# Designing an antibody Fv against a DUF1127 protein

The target is a DUF1127 domain-containing protein from Kaistia soli DSM 19436: MRQADYSDPFAGIKALPRLPKLTPISNARMGGAAGLVKFMARTMIEQRSLKGDCTETDLRMAGFTRAEIDTHGMEARQVAMRAVREAA

The starting binder is an antibody Fv: VH: QVQLVQSGGEVKKPGASVKVSCKASGYGSTSSGTSWVRQAPGQGLEWMGWISTKIDFTKYAQKVQGRVSMTIDTHTSTANMELRSLRSDDTAVYYCAKGVRSSDGGRTNEGFAVWGQGTTVTVSS VL: DVVMTQSPLSLPVTLGQPASISCRSSQSLQLGFGPTDLSWFQQRPGQSPRRLIYKVSNRLSGVPDRFSGSGSGTDFTLKISRVEAEDVGVYYCMQLLRFPVTFGGGTKVEIK

Modelled complex:
């Protein structure tokens, strides 16, 4: 889906839209690095519970970019493993 | 030593709600998360759920999903578990459990290292 | 859910003799990485449960060394080398490979 008409002065001026509902990834990004690490760790925990592993593809499907995974992946994994240990 | 002190026993009617509290007290630190386990009379242990404020994660057993809420008040070191729409088969002793934080700071403590004394909830008409 | 099946359900033991409790999981608890999260708990009559063993074979602080855990895959064992009167109670295994956390049905140890 693409917005095709940038020349219309009213294309961007409509009745105030309802704010879009935050997606989990966009909400995580609002929390900065800490928010991203928390959400990535939760994703790892849920994927581990579902299928025994969490892959880069799983993280990409949750909305993380490769850069975010490269930057935060090690810390998120440590956080996830600690949380699982504390859960049981 | 750290102790988990739970709220007192309760008798409820079907359809009511119950809230069980679990407060960490004494010297030492516990893990950020809290697990809840119940035990019906004469039965084994049944996991109800786990909440972690460190990662903002809560997981409930499917059997109670939709009827249970777990929260932690970090200011008072108190965990709460609320079970709504009570049925007779919710009659049980309810336990909270947590890990104990290592004083050397380098090791992750295993969960269920310290348990509350249990809270008996009886659901009868 | 991972089903944990314990045997025997009841275990009468002569004081001073060994005891052995079996726990079998419906799925392998061996991850491709990391330790197996299989634990053992003791519940004495009228008391809250107490963790004895974590990650198959590691005793918690304060747990007597007569308690030992072993096993891999789907088959795990708790042994008491020499049962004492204070060991009376119900023993549970527990897994944390996958949520929900699940316990075995329990093994009641009694002195006969």
């Amino acid at each position: 889906m693409r917005q095709a008409d940038y020349s219309d002065p009213f294309a961007g001026i409509k009745a105030l839209p309802r704010l879009p509902k935050l997606t989990p990834i966009s909400n995580a990004r609002m929390g900065g690095a800490a928010g991203l690490v928390k959400f990535m760790a939760r994703t790892m925990i849920e994927q581990r519970s579902l299928k025994g592993d969490c892959t880069e593809t799983d993280l990409r499907m949750a909305g993380f970019t490769r850069a975010e995974i490269d930057t935060h992946g090690m810390e998120a994994r440590q956080v996830a493993m600690r949380a699982v240990r504390e859960a049981a | 030593q750290v102790q988990l002190v739970q709220s007192g026993g309760e008798v409820k009617k079907p359809g009511a709600s119950v809230k069980v509290s679990c407060k960490a007290s004494g010297y030492g630190s516990t893990s950020s998360g809290t697990s809840w386990v119940r035990q019906a009379p004469g039965q084994g242990l049944e996991w109800m759920g786990w909440i972690s404020t460190k990662i903002d994660f809560t997981k409930y057993a499917q059997k109670v999903q939709g009827r249970v809420s777990m929260t932690i008040d970090t200011h008072t070191s108190t965990a709460n578990m609320e079970l709504r729409s009570l049925r007779s088969d919710d009659t049980a002793v309810y336990y909270c459990a947590k890990g104990v934080r290592s004083s050397d700071g380098g090791r992750t403590n295993e969960g269920f290292a310290v348990w509350g004394q249990g809270t008996t909830v009886t659901v009868s008409s | 859910d991972v089903v944990m099946t314990q045997s025997p359900l009841s275990l009468p033991v002569t004081l001073g003799q060994p005891a052995s409790i079996s726990c079998r999981s419906s799925q392998s608890l061996q991850l491709g990485f990391g330790p197996t999260d299989l634990s053992w708990f003791q519940q004495r009559p009228g008391q809250s449960p107490r963790r004895l063993i974590y990650k198959v074979s590691n005793r918690l602080s304060g747990v007597p060394d007569r308690f030992s855990g072993s096993g891999s895959g789907t088959d795990f064992t708790l042994k008491i080398s020499r049962v004492e009167a204070e060991d009376v109670g119900v023993y549970y295994c527990m897994q944390l490979l996958r949520f929900p956390v699940t316990f075995g049905g329990g093994t009641k140890v009694e002195i006969k």

Binder residues carry HC for the heavy chain or LC for the light chain, and residues without a prefix belong to the target. Numbering is sequential along each chain. None of these binders has been made or tested, so all structures and binding effects are predictions.

The site spans two largely helical stretches, K38 to C54 and R77 to the terminal A88. It is rich in positive charge, with acidic E46 and E86 and small nonpolar residues in between. CDR-H2 meets K38, R42 and E46, CDR-H3 meets R85 and A88, and CDR-L3 reaches both stretches.

Each mutant is compared with the parent sequence, meaning the best design so far.

## The heavy-chain loops and the two helices

Compared with the parent sequence, the binder carrying HC G111->N shows a large loss of predicted affinity. This CDR-H3 glycine makes a backbone-to-backbone hydrogen bond with R85, while the mutant cannot be placed reliably on the target. Such a close approach may leave no room for a side chain.

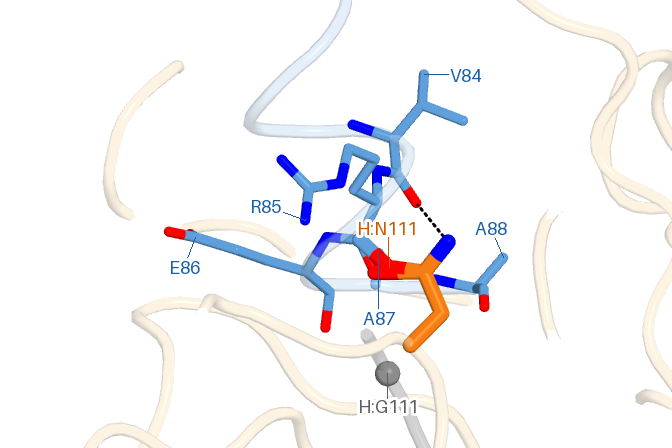
HC G111->N near target V84 to A88, with the old side chain gray, the new one orange and target residues blue. Each close-up shows one of several predicted models, with close polar atoms joined by dashes; the description keeps to bonds found in a majority of the models.

The HC D56->M mutant is judged a weaker binder in the prediction. The CDR-H2 aspartate forms a salt bridge with K38, whereas uncharged methionine finds no lasting partner. The pose shifts, breaking the LC L97 hydrogen bond to R48 and the LC F99 contact with A87.

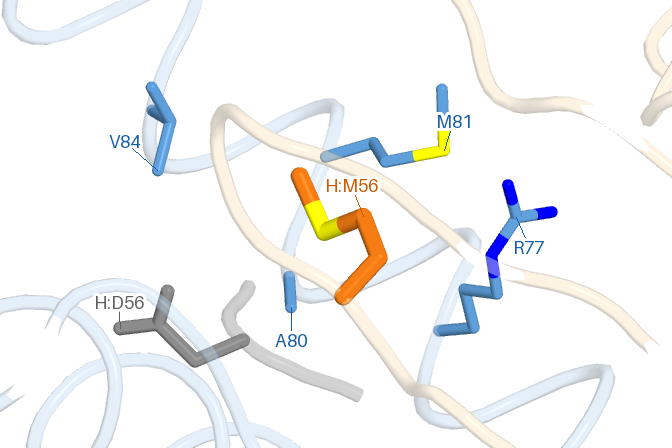
HC D56->M with target R77, A80, M81 and V84, the old binder overlaid on the new pose.

The HC S35->E mutant is expected to bind far less strongly. The CDR-H1 serine only grazes E86 and A87, and with glutamate no dependable complex emerges. A longer, negative side chain plausibly crowds this spot and repels E86.

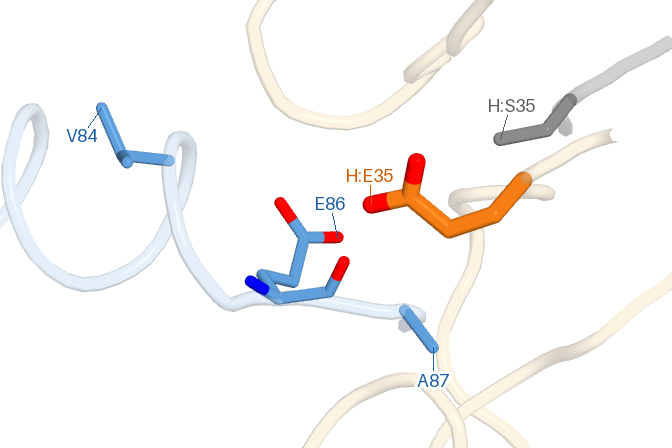
HC S35->E beside target V84, E86 and A87.

With HC K54->E, the modelled binder holds the target more firmly. The CDR-H2 lysine merely brushes K38, while glutamate rests against V79 and forms a salt bridge with R82. This pairing apparently outweighs the nearby negative charge of E86. Elsewhere, HC R101 gains a salt bridge with E86, while HC F57 leaves I45 and LC F99 leaves A87. The mutation joins the parent sequence.

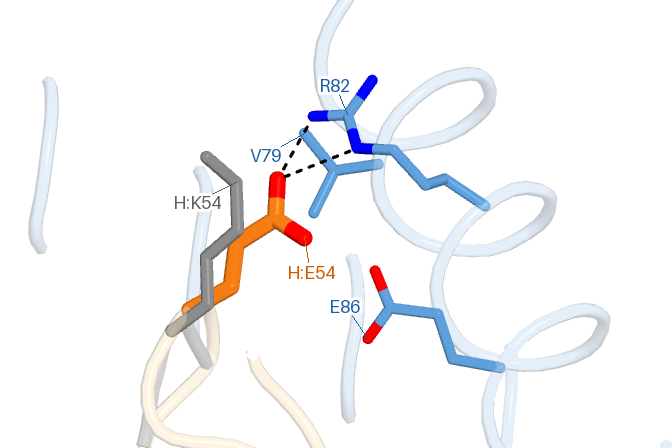
HC K54->E with target V79, R82 and E86.

## The light chain around R48 and S49

LC L97->F is predicted to be roughly neutral for binding and is not kept. Either CDR-L3 residue hydrogen-bonds to R48 through its backbone, which may explain why the side chain matters little. Added contacts elsewhere, including LC F33 with M44 and R48, bring no evident benefit.

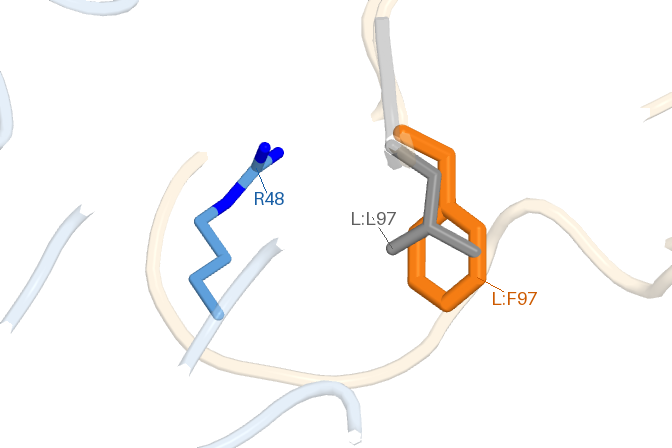
LC L97->F beside target R48.

The binder carrying LC L31->M shows essentially no change in predicted affinity, so leucine stays. In CDR-L1, leucine lies against R48, whereas methionine only skims R48 and G52. Losing this packing, along with the HC R101 bridge to E86, appears to cost little.

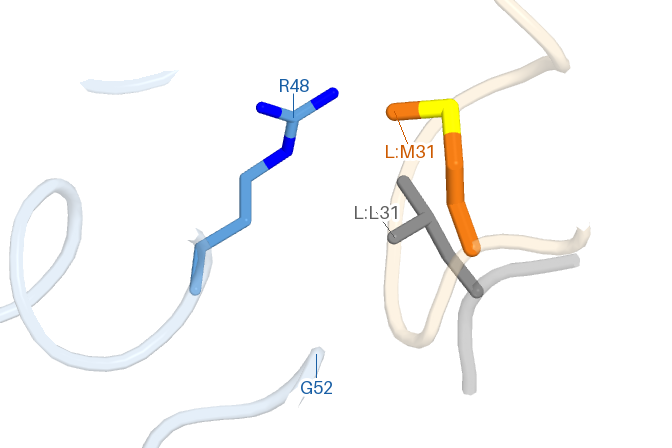
LC L31->M near target R48 and G52.

Set against the parent sequence, LC R98->H is judged about equivalent in computed binding and is not adopted. The CDR-L3 arginine hydrogen-bonds to the backbone of S49 and L50. Histidine keeps the bond and packing at S49, and LC F99 gains packing there, perhaps offsetting the lost L50 bond.

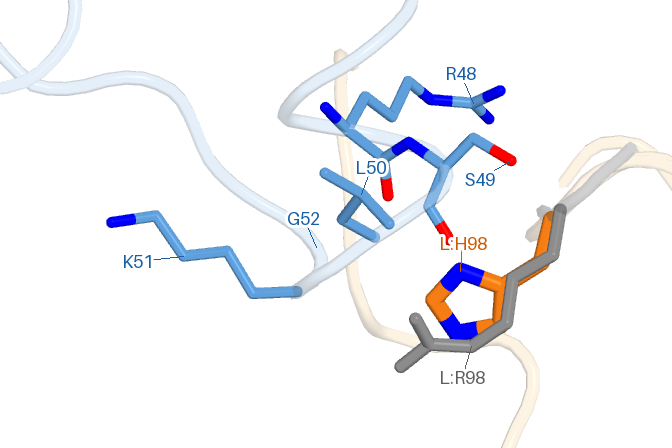
LC R98->H along target R48 to G52.

## Polar contacts across the site

The HC G33->K mutant is expected to bind much less strongly. The CDR-H1 glycine hardly reaches E86; lysine packs and forms a salt bridge there, but also approaches positive R82. LC D37 loses its salt bridge with R48 as well. Repulsion or added bulk may cost more than the new ion pair returns.

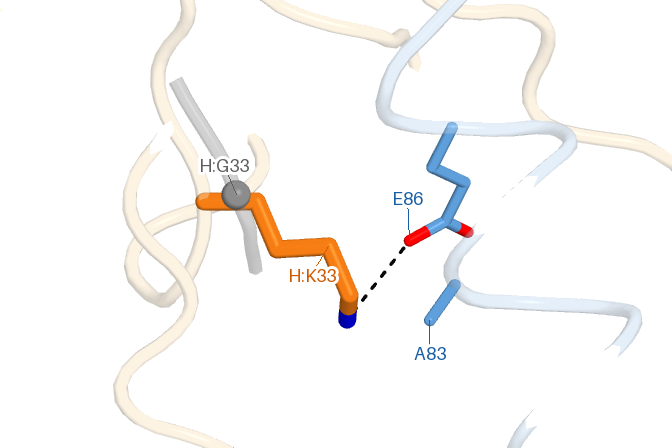
HC G33->K near target A83 and E86.

HC D56->W is predicted to be highly detrimental to binding. The K38 salt bridge gives way to glancing contacts with D5, K38 and R42, and new light-chain contacts do not compensate. Both nonpolar replacements fare poorly, suggesting that the charge matters here.

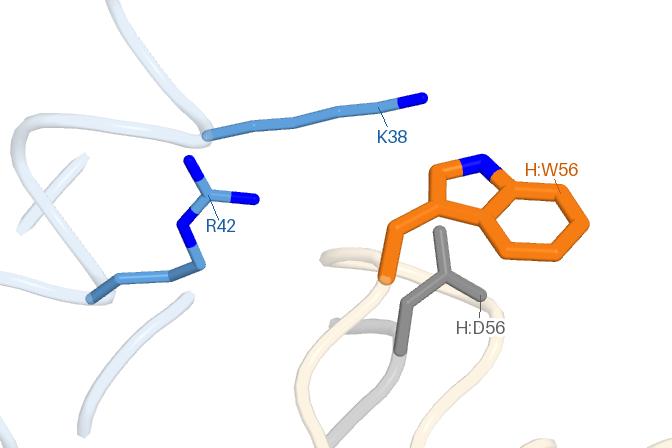
HC D56->W beside target K38 and R42.

The binder carrying HC S35->D shows a loss of predicted affinity. Aspartate gives up serine's light touch on E86 and A87. The HC R101 bridge to E86, LC M94 packing against A88 and the LC L96 bond to R48 also disappear. Both acids are unfavorable here, consistent with repulsion from E86.

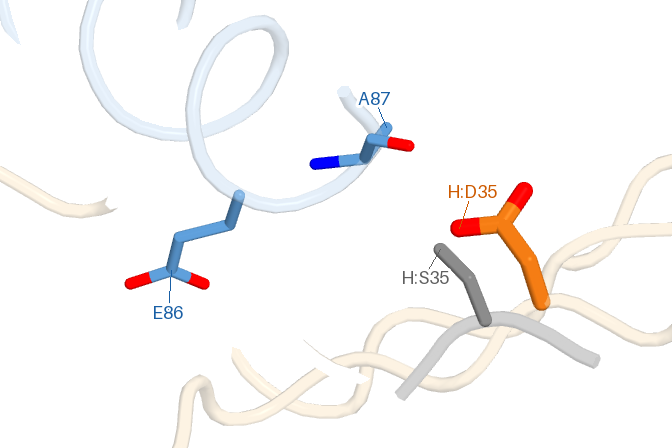
HC S35->D near target E86 and A87.

For LC R98->W, computed binding is judged worse than the parent's. Tryptophan lies across S49, K51 and G52 but makes neither of arginine's hydrogen bonds. Since histidine keeps the S49 bond and is tolerated, that bond seems more valuable than extra covered surface.

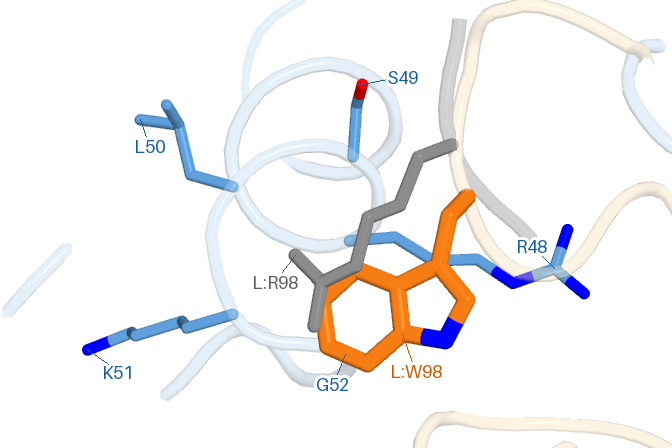
LC R98->W along target R48 to G52.

The HC F57->Y mutant is expected to bind more strongly. The CDR-H2 ring still sits against R42 and E46, and tyrosine adds a hydrogen bond to E46. Its hydroxyl likely supplies the gain without disturbing the packing, although HC R101 loses both its E86 bridge and its proximity to R82. This mutation is carried forward.

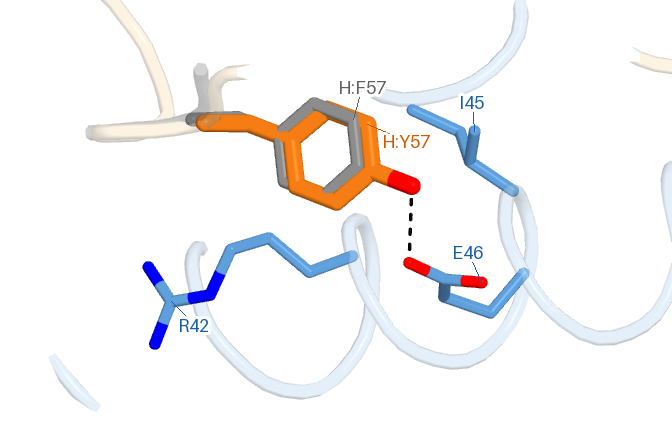
HC F57->Y with target R42, I45 and E46.

## Around the C-terminal helix

With HC T108->I, the modelled binder holds the target about as firmly, and threonine stays. This CDR-H3 position trades a faint contact with R85 for packing against R82, which apparently adds little.

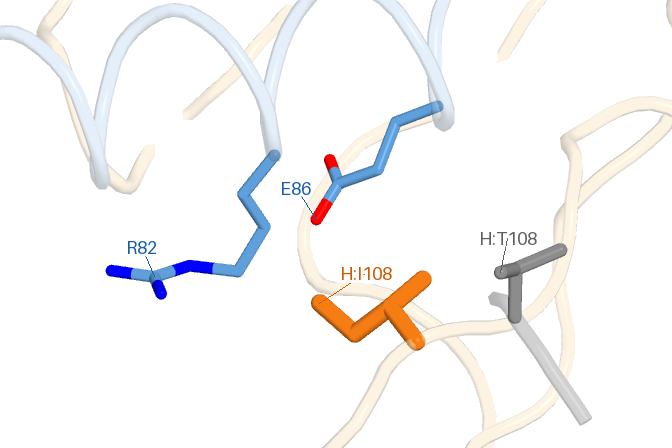
HC T108->I near target R82 and E86, the old binder overlaid on the new pose.

HC N109->P is predicted to be about neutral and is left out. The CDR-H3 asparagine only grazes R85 and E86, so there is probably little to lose when proline makes no stable contact. LC D37 also slips off A88.

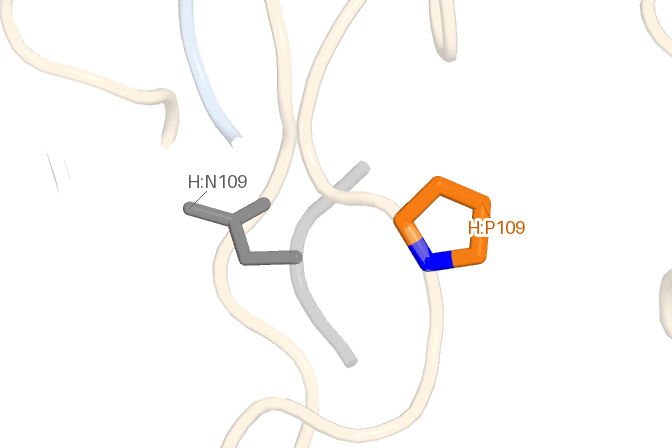
HC N109->P, the old binder overlaid on the new pose, with no target residue close enough to draw.

The binder carrying LC L96->V shows no appreciable change in predicted affinity, so leucine remains. Valine preserves the backbone hydrogen bond to R48 and the packing against A87 and A88. A smaller aliphatic side chain seems sufficient at this CDR-L3 position.

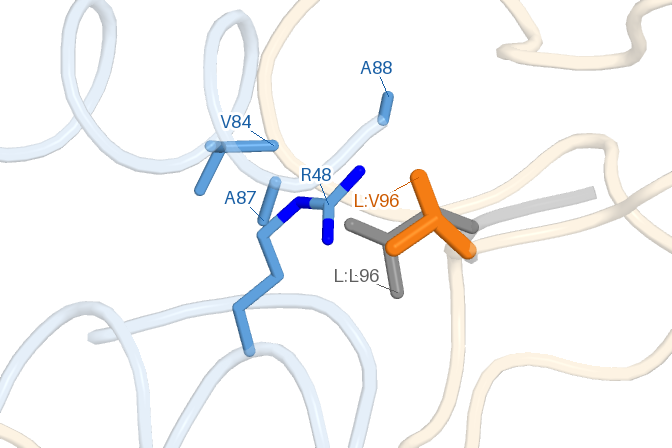
LC L96->V with target R48, V84, A87 and A88.

The HC S31->N mutant is judged about equal to its parent in computed binding and is not kept. The CDR-H1 serine rests against E86, while asparagine has no persistent partner, suggesting that this contact is dispensable.

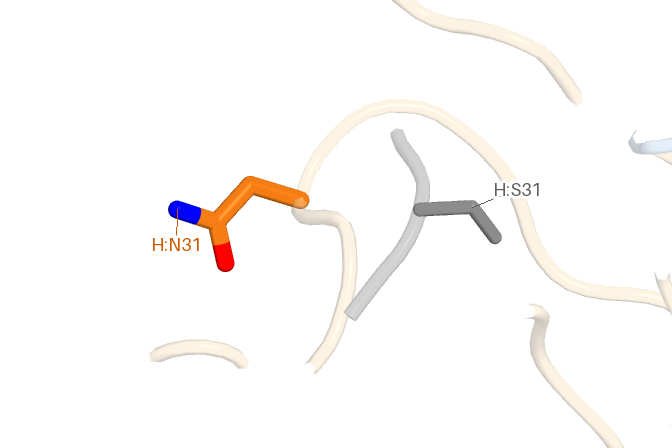
HC S31->N, the old binder overlaid on the new pose, with no target residue in drawing range.

## Between the two helices

The HC I55->V mutant is expected to bind less strongly. The CDR-H2 isoleucine lies against R42 and hydrogen-bonds to it through the backbone. Valine instead contacts I45 and A83, HC D56 takes over the R42 bond, and HC Y57 loses its bond to E46. Removing one carbon seems to reseat the loop at a neighbor's expense.

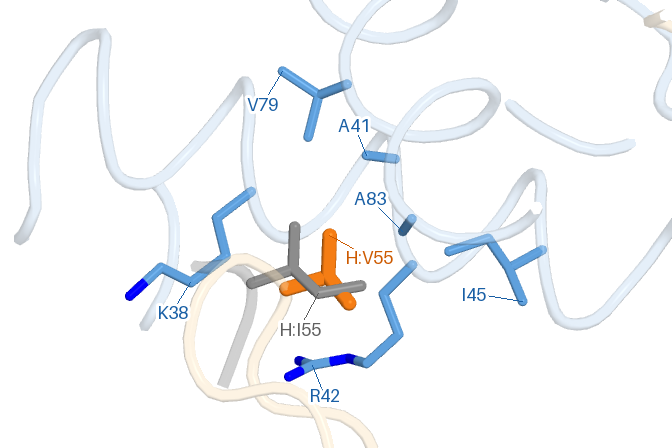
HC I55->V among target residues including R42, I45 and A83.

With LC D37->F, the modelled binder holds the target more firmly. The CDR-L1 aspartate forms a salt bridge with R48 and touches A88. Phenylalanine gives up the bridge but nestles among R48, M81, V84, R85 and A88. The ring probably gains by burying nonpolar surface on both helices, including the arginines' aliphatic stems. The mutation is kept.

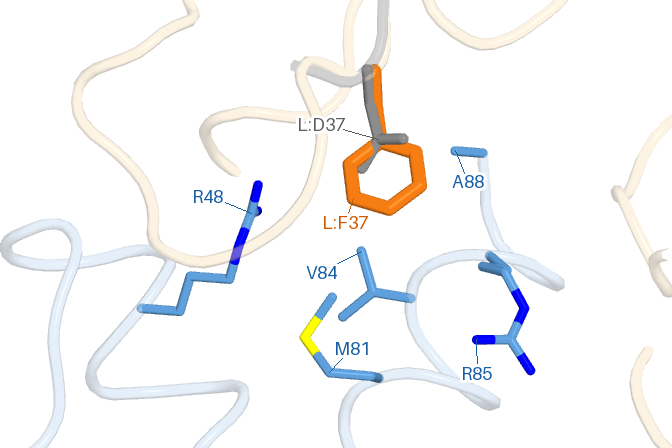
LC D37->F with target R48, M81, V84, R85 and A88.

## What the target wants from a binder

The best design combines HC K54->E / HC F57->Y / LC D37->F and is predicted to bind far better than the start, with a confidently modelled interface: VH: QVQLVQSGGEVKKPGASVKVSCKASGYGSTSSGTSWVRQAPGQGLEWMGWISTEIDYTKYAQKVQGRVSMTIDTHTSTANMELRSLRSDDTAVYYCAKGVRSSDGGRTNEGFAVWGQGTTVTVSS VL: DVVMTQSPLSLPVTLGQPASISCRSSQSLQLGFGPTFLSWFQQRPGQSPRRLIYKVSNRLSGVPDRFSGSGSGTDFTLKISRVEAEDVGVYYCMQLLRFPVTFGGGTKVEIK

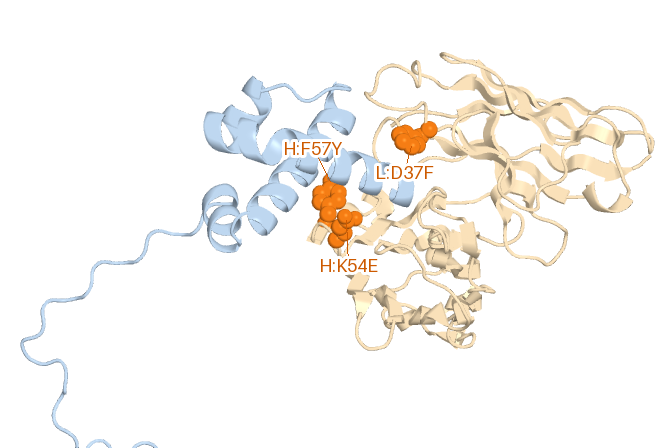
The final complex, target pale blue and binder pale orange, with side chains that differ from the start as orange spheres.

In CDR-H2, the predictions favor acidic residues at HC 54 and HC 56, facing R82 and K38. They also favor isoleucine at HC 55 against R42, and tyrosine at HC 57 to hydrogen-bond with E46.

On the light chain, they favor an aromatic ring at LC 37 between the helices and a side chain at LC 98 that hydrogen-bonds to the S49 backbone. LC 96 and LC 97 hold R48 through their backbones and accept the hydrophobic swaps tried.

The predictions argue for keeping glycine at HC 33 and HC 111, and against acids at HC 35, nonpolar replacements at HC 56 and tryptophan at LC 98. Each salt bridge needs judging in its surroundings: the one to K38 appears worth protecting, while the one to R48 is better exchanged for packing.